Nanobody substitutions against a Streptomyces acyl carrier protein

Target, acyl carrier protein from an unclassified Streptomyces: MVEAADTSSEAVFNQVVDVLVDELGVPRSKITPESHVFRDLGLDSLDLMTAVTLFEGRFGVTILDEDIGHMVVVQDAADVVLSKVRS

Starting nanobody, numbered sequentially along the chain: QVQLVESGGGLVQAGGTLKLSCAASGSTVSNLLMAWYRQAPGKQRELVASINRRGSTHYADSVKGRFTISKDNAENTLYLRMNSLKPEDTAVYYCKAYELRYGIAVGYWGQGTQVTVSS

Computed backbone of the complex, before any changes:
């Protein structure tokens, strides 16, 4: 049984979704890789920053303002996190 | 514009306690997403703890059970209570806040306060 963070693409995506559901109250049924973080999930910009701080803490990474500008759909957030854990 | 001023850092023996303060102006802390970050020499700045507008908190694994983040709305101040301090906690500690302005989150940093934990 794995306790350490799994850094596979699928595992990172699932953990990003878990943060959105568990911490931001987004219904899991609304979340697809193509879901727009603001328009489709009903988050505001400050909600996104909340998620980013949670990603930093959970994955032990630093996410820069320039990375955040690329987070348009859920898959973008997962891709940013994945890139940071692999660097 | 939000301004953040940290205080309360200093030299402390291992096992000791410090309480950091981050006085905010330009907005109320209840409207801000706030966090403490730290940066040790030669290392990347890392998240220590965060607290959202609803008061929900999150902690880095390395500080869980030892550090407590809180807001005081009356004093408009963010706190970090640090117990059981270790030499590896030595760093400059930064207050960070995000404010929603015209639909966009805008970030602000304090200048930092040094914490040094001697063995």
């Amino acid at each position: 049984m794995v306790e350490a963070a799994d850094t596979s693409s699928e595992a990172v995506f699932n953990q990003v979704v878990d943060v959105l559901v568990d911490e931001l109250g987004v219904p899991r049924s609304k979340i697809t890789p193509e879901s727009h973080v603001f328009r489709d999930l009903g988050l505001d910009s400050l909600d996104l920053m909340t998620a980013v701080t949670l990603f930093e803490g959970r994955f032990g990474v630093t996410i820069l303002d320039e990375d955040i500008g690329h987070m348009v759909v859920v898959q973008d957030a997962a891709d940013v996190v994945l890139s940071k854990v692999r660097s | 514009q939000v301004q953040l001023v940290e205080s309360g850092g200093g030299l402390v023996q291992a096992g000791g306690t410090l309480k950091l303060s981050c006085a905010a102006s330009g907005s109320t802390v209840s409207n801000l997403l706030m966090a403490w970050y730290r940066q040790a020499p030669g290392k990347q700045r890392e998240l220590v703890a965060s607290i959202n507008r609803r008061g929900s908190t999150h902690y880095a694994d390395s500080v869980k059970g030892r550090f407590t983040i809180s807001k005081d709305n009356a004093e408009n101040t963010l706190y970090l209570r640090m117990n059981s301090l270790k030499p590896e906690d030595t760093a400059v500690y930064y207050c960070k806040a995000y404010e929603l302005r015209y639909g966009i989150a805008v970030g602000y940093w304090g200048q930092g306060t040094q914490v040094t934990v001697s063995s």

All structures and binding effects described here are computed predictions, not measurements.

(1) L33P is of note because it is predicted to impair binding relative to the starting nanobody, the initial reference. Binder L33, in CDR1, lies against target L46, M49 and T50. Proline shortens this nonpolar side chain and constrains the backbone, which may explain why the design cannot be placed reliably.

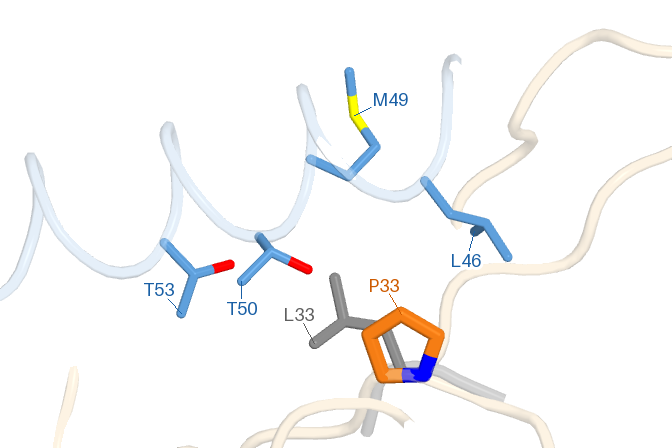
L33P near target L46, M49, T50 and T53, with the old side chain gray, the new one orange and target residues blue. Throughout, dashed lines are the polar contacts of just the one model drawn; the text follows the consensus of the predictions, so the two can differ.

(2) With R53K, Y98L and I104Q, the binder is expected to bind less tightly. In the reference, R53 in CDR2 meets target L46, while in CDR3, Y98 covers target L46 and M49 and I104 grazes target S45. The new pose is uncertain, and the three effects cannot be separated.

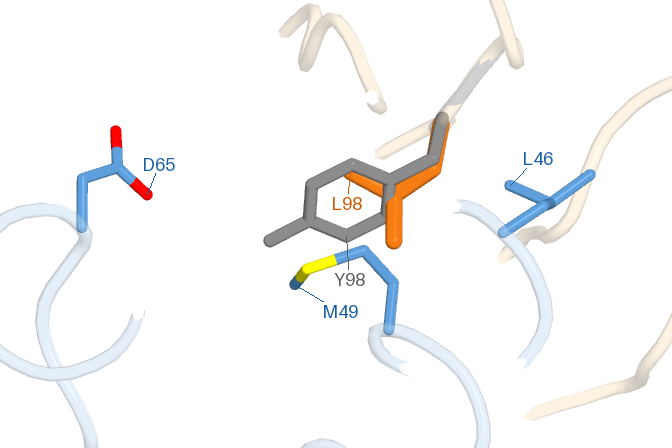
Y98L, overlaid on the reference pose, near target L46, M49 and D65.

(3) The A105N design looks like a worse binder than the reference in the model. Binder A105, in CDR3, sits against target S45 and L46 and hydrogen-bonds to S45 through its backbone. No dependable pose emerges with asparagine, which may be too large or polar for this close approach.

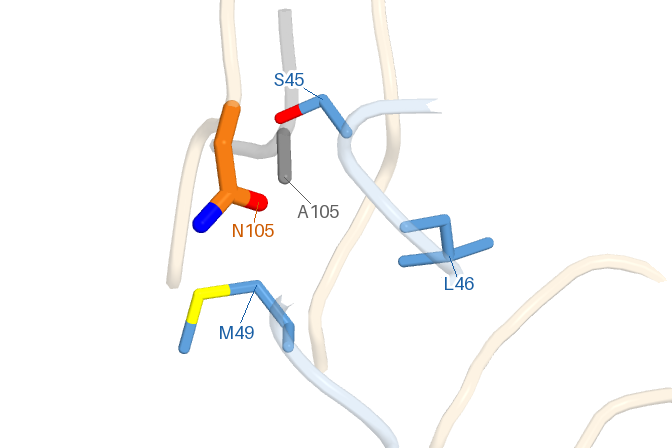
A105N, overlaid on the reference pose, near target S45, L46 and M49.

(4) Carrying N52T, T57A and Y102D, the binder far outperforms the reference in predicted binding, and this design becomes the reference. Binder position 52, in CDR2, only brushes target T50 before and after, and positions 57 and 102 make no lasting contact. Binder R53 gains a salt bridge to target D47, but the contacts do not reveal which substitution matters.

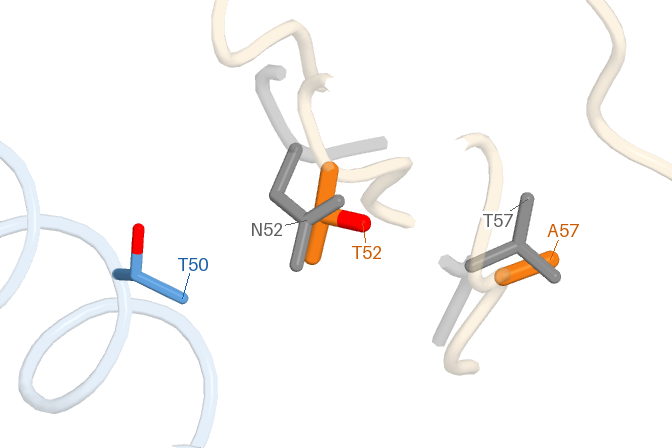
N52T and T57A, with target T50.

(5) Combining L33I, L100F and G103N is predicted to impair binding severely. Binder L33 meets the target's nonpolar patch, and in CDR3, L100 rests against target D44 and L46 while G103 skims target S45. Altered branching or added bulk could disturb this fit, although the pose is too uncertain to tell.

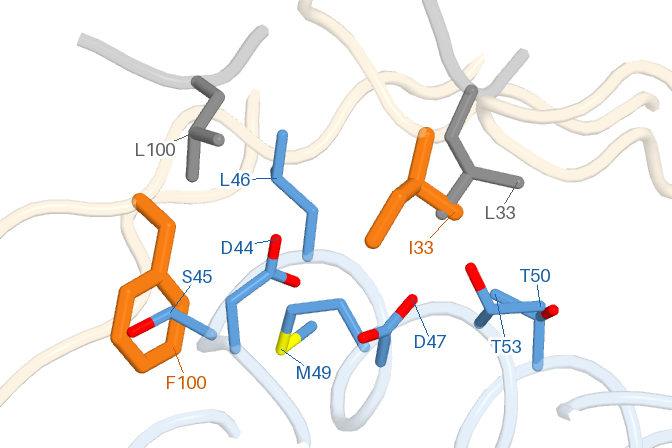
L33I and L100F near target D44 to D47, M49, T50 and T53.

(6) With T52N and I104R, the binder is expected to bind much less tightly. The two positions keep their marginal contacts with target T50 and S45, respectively, but binder A105 loses its packing against target L46. Restoring asparagine may undo part of the gain in design 4, though the added arginine could equally be responsible.

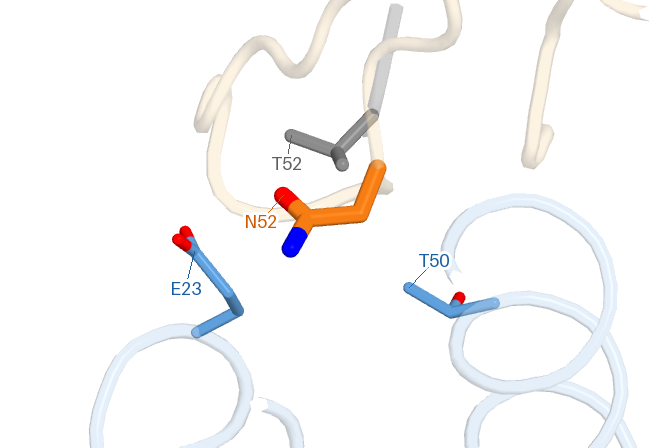
T52N near target E23 and T50.

(7) The design with Y98M, G103Y and A105F looks like a far worse binder in the prediction. It removes the binder ring that covers target L46 and M49 and puts large rings at two small CDR3 positions beside target S45. Crowding is plausible, but no reliable pose is available to confirm it.

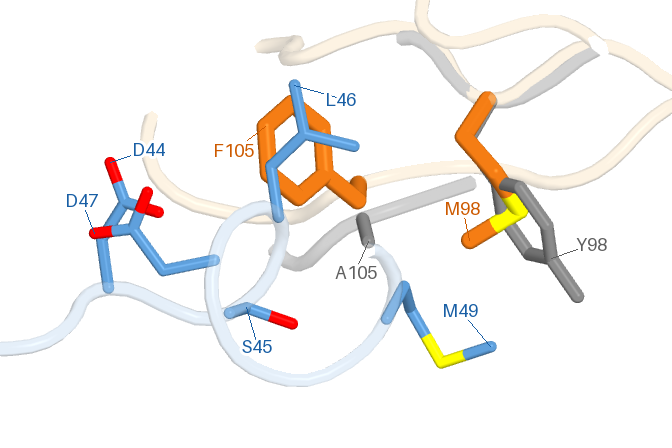
A105F and Y98M, overlaid on the reference pose, near target D44 to D47 and M49.

(8) Carrying L33Y and A105N, the binder falls far short of the reference in computed binding. Both substitutions put larger, more polar groups at positions that contact target L46. The placement is doubtful, as it is with A105N alone, so the tyrosine's own effect is unknown.

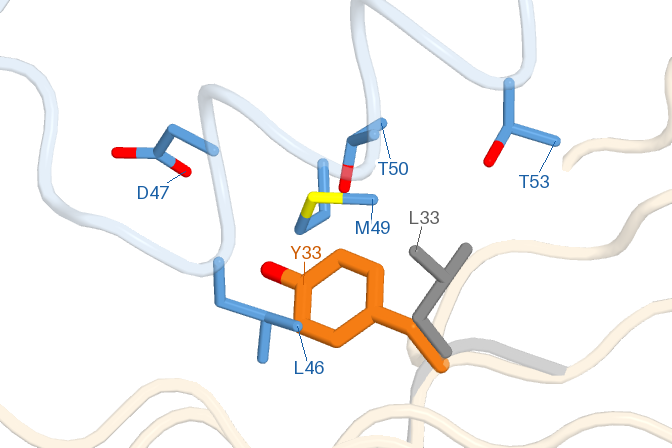
L33Y, overlaid on the reference pose, near target L46, D47, M49, T50 and T53.

(9) Together, L33I, R53Y and Y98E are predicted to impair binding sharply. Tyrosine cannot reproduce the salt bridge from binder R53 to target D47, and glutamate brings a charge to the position facing nonpolar target L46 and M49. Either could be costly, but the model settles on no pose.

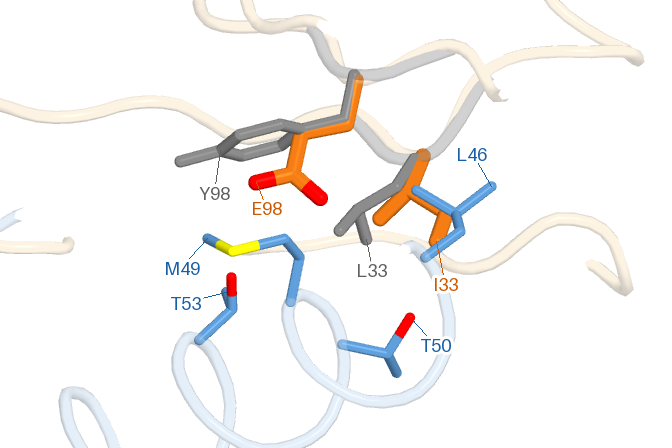
L33I and Y98E, overlaid on the reference pose, near target L46, M49, T50 and T53.

(10) With T52S and S56R, the binder is expected to bind less tightly. In CDR2, R56 turns a faint contact with target E23 into a salt bridge and hydrogen-bonds to the backbone of target D22. However, binder position 52 loses touch with target T50, and framework Y37 no longer packs against target E56. The new polar contacts apparently do not offset these losses.

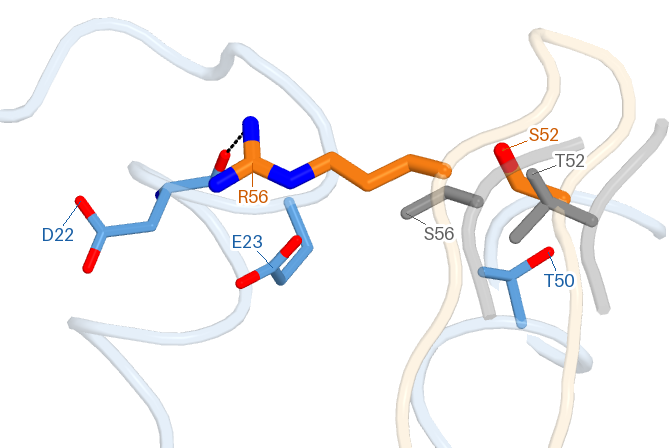
S56R and T52S near target D22, E23 and T50.

(11) The design with R53K, H58F and Y98F looks like a weaker binder in the model. Binder K53 still meets target L46 but lacks the salt bridge to D47. In CDR2, F58 stays against target E23 and L54 but cannot make histidine's hydrogen bond to E23, and F98 retains only target M49. A new hydrogen bond from binder S50 to target T53 seems insufficient compensation.

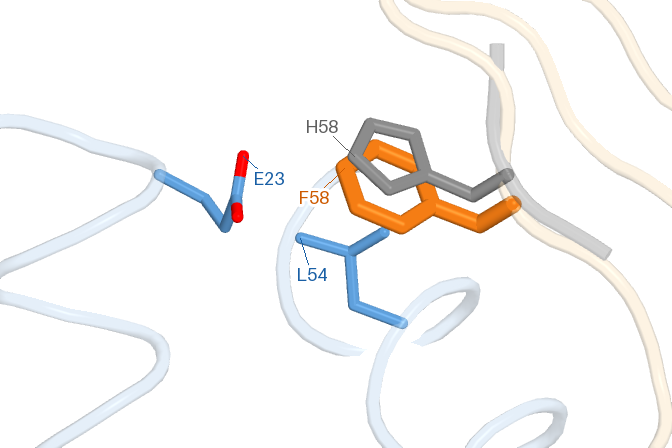
H58F near target E23 and L54.

(12) Carrying T28S and T52V, the binder outperforms the reference in predicted binding, and both substitutions are kept. Position 28, in CDR1, has no stable target contact with either residue. Valine exchanges threonine's hydroxyl for a methyl group and now nestles against target T50 and L54. This nonpolar packing is the likely cause, although T52V is not tested alone.

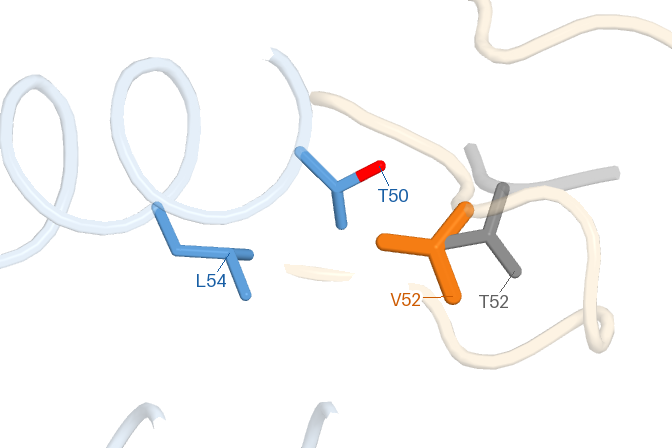
T52V near target T50 and L54.

(13) The pair A35V and S50R is predicted to impair binding greatly. Binder A35 in CDR1 and S50 in CDR2 lightly touch target T53, with S50 also reaching target L54. Larger side chains may not fit against this helix, though the resulting pose is unresolved.

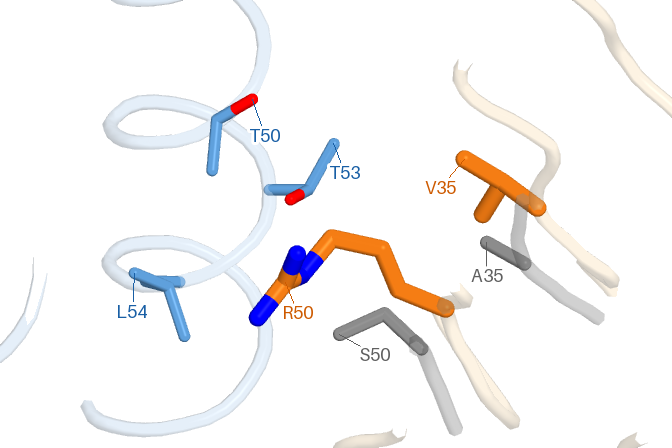
S50R and A35V near target T50, T53 and L54.

(14) With L33N, R54Y and H58R, the binder is expected to bind far less tightly. Asparagine places a polar group at the nonpolar contact of binder L33. In the reference, R54 in CDR2 hydrogen-bonds to the backbone of target L24, and H58 bonds to target E23. With no trustworthy pose, the fate of these contacts is unknown.

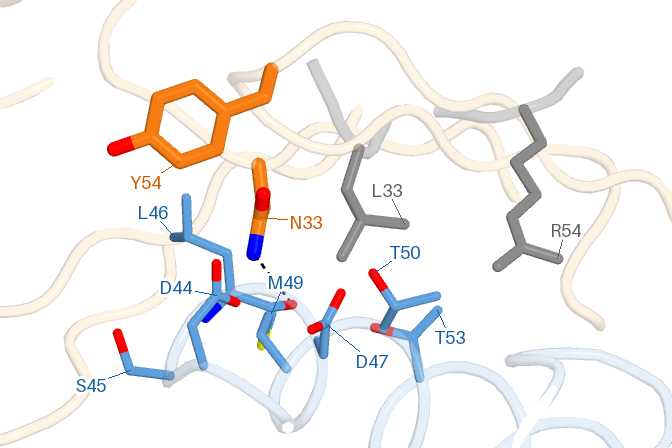
L33N and R54Y near target D44 to D47, M49, T50 and T53.

(15) The design with N31E, R53M and L100F looks like a much poorer binder in the prediction. All three binder positions border target L46, N31 in CDR1 only marginally. Adding a negative charge and removing a positive one near target D44 and D47 may be unfavorable, but the pose is again uncertain.

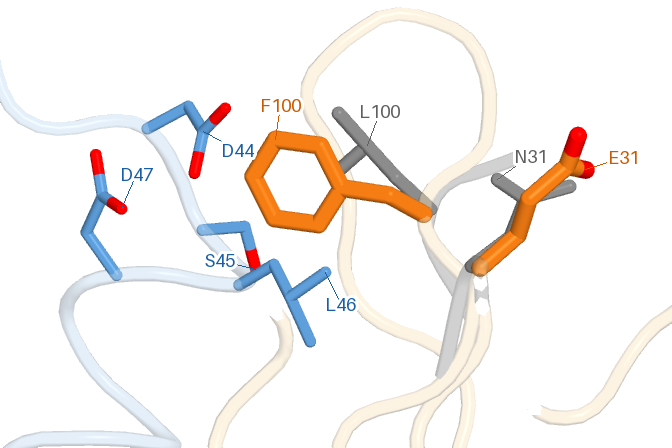
L100F and N31E, overlaid on the reference pose, near target D44 to D47.

(16) Carrying L33I and R53L, the binder underperforms the reference in computed binding. Binder I33 keeps target L46 and T50 but loses M49, suggesting that leucine's shape fits better. Binder L53 only grazes target L46, and binder S56 loses a hydrogen bond to target E23.

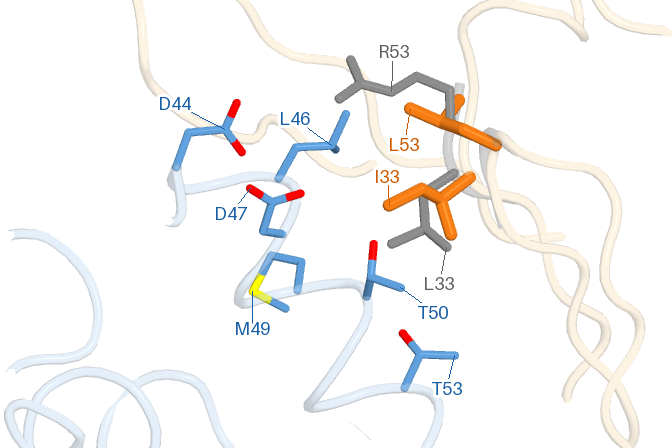
L33I and R53L near target D44, L46, D47, M49, T50 and T53.

(17) R53K is of note because it is predicted to improve binding, and it is carried forward. Lysine keeps the positive charge but touches target L46 more lightly than arginine, so the contacts do not explain the gain. Its appearance in the weaker designs 2 and 11 may reflect the accompanying substitutions or the different references.

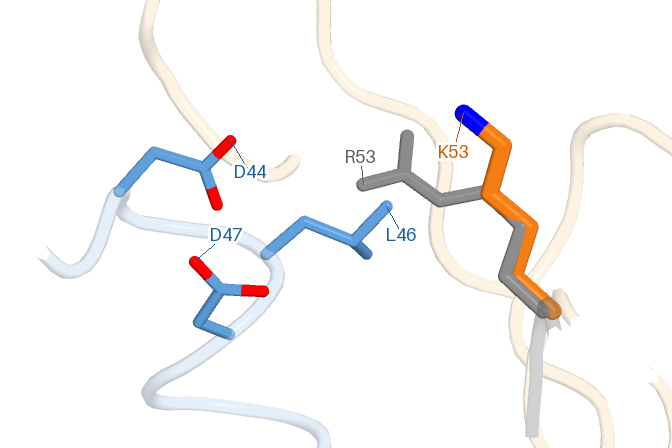
R53K near target D44, L46 and D47.

(18) With S50D, the binder is expected to bind much less tightly. Aspartate presses against target T53, but binder V52 loses target L54, framework Q44 loses target T62, and binder S56 loses its hydrogen bond to target E23. A poorly solvated charge facing an acidic target may shift the whole interface.

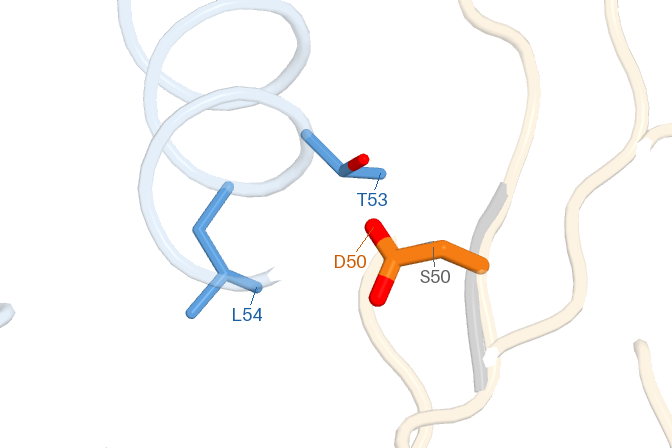
S50D near target T53 and L54.

Design 17 is the best overall, with predicted binding far above that of the starting nanobody and a confidently modelled interface. It carries T28S, N52V, R53K, T57A and Y102D.

Final sequence: QVQLVESGGGLVQAGGTLKLSCAASGSSVSNLLMAWYRQAPGKQRELVASIVKRGSAHYADSVKGRFTISKDNAENTLYLRMNSLKPEDTAVYYCKAYELRDGIAVGYWGQGTQVTVSS

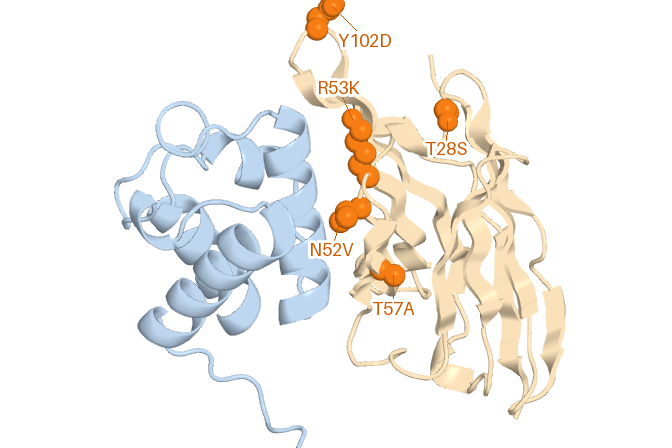
The final complex, with the target pale blue, the binder pale orange and side chains that differ from the start as orange spheres.

The predictions favor closely fitting nonpolar side chains over target L46, M49, T50 and L54, supplied by binder L33, V52, Y98, L100 and a small A105, whose backbone bonds to target S45. They favor lysine over arginine at binder position 53. Hydrogen-bond donors at binder R54, S56 and H58 engage target E23, with R54 adding a salt bridge. The framework, never varied here, completes the interface: Y37 bonds to target E56, L47 lies against target T53, E56 and G57, and Q44 and R45 meet target T62.

On single-substitution evidence, the predictions disfavor proline at binder position 33, aspartate at 50 and asparagine at 105. Combined substitutions suggest, less firmly, avoiding other replacements of L33 or Y98 and extra bulk at positions 35, 50, 100, 103 and 105.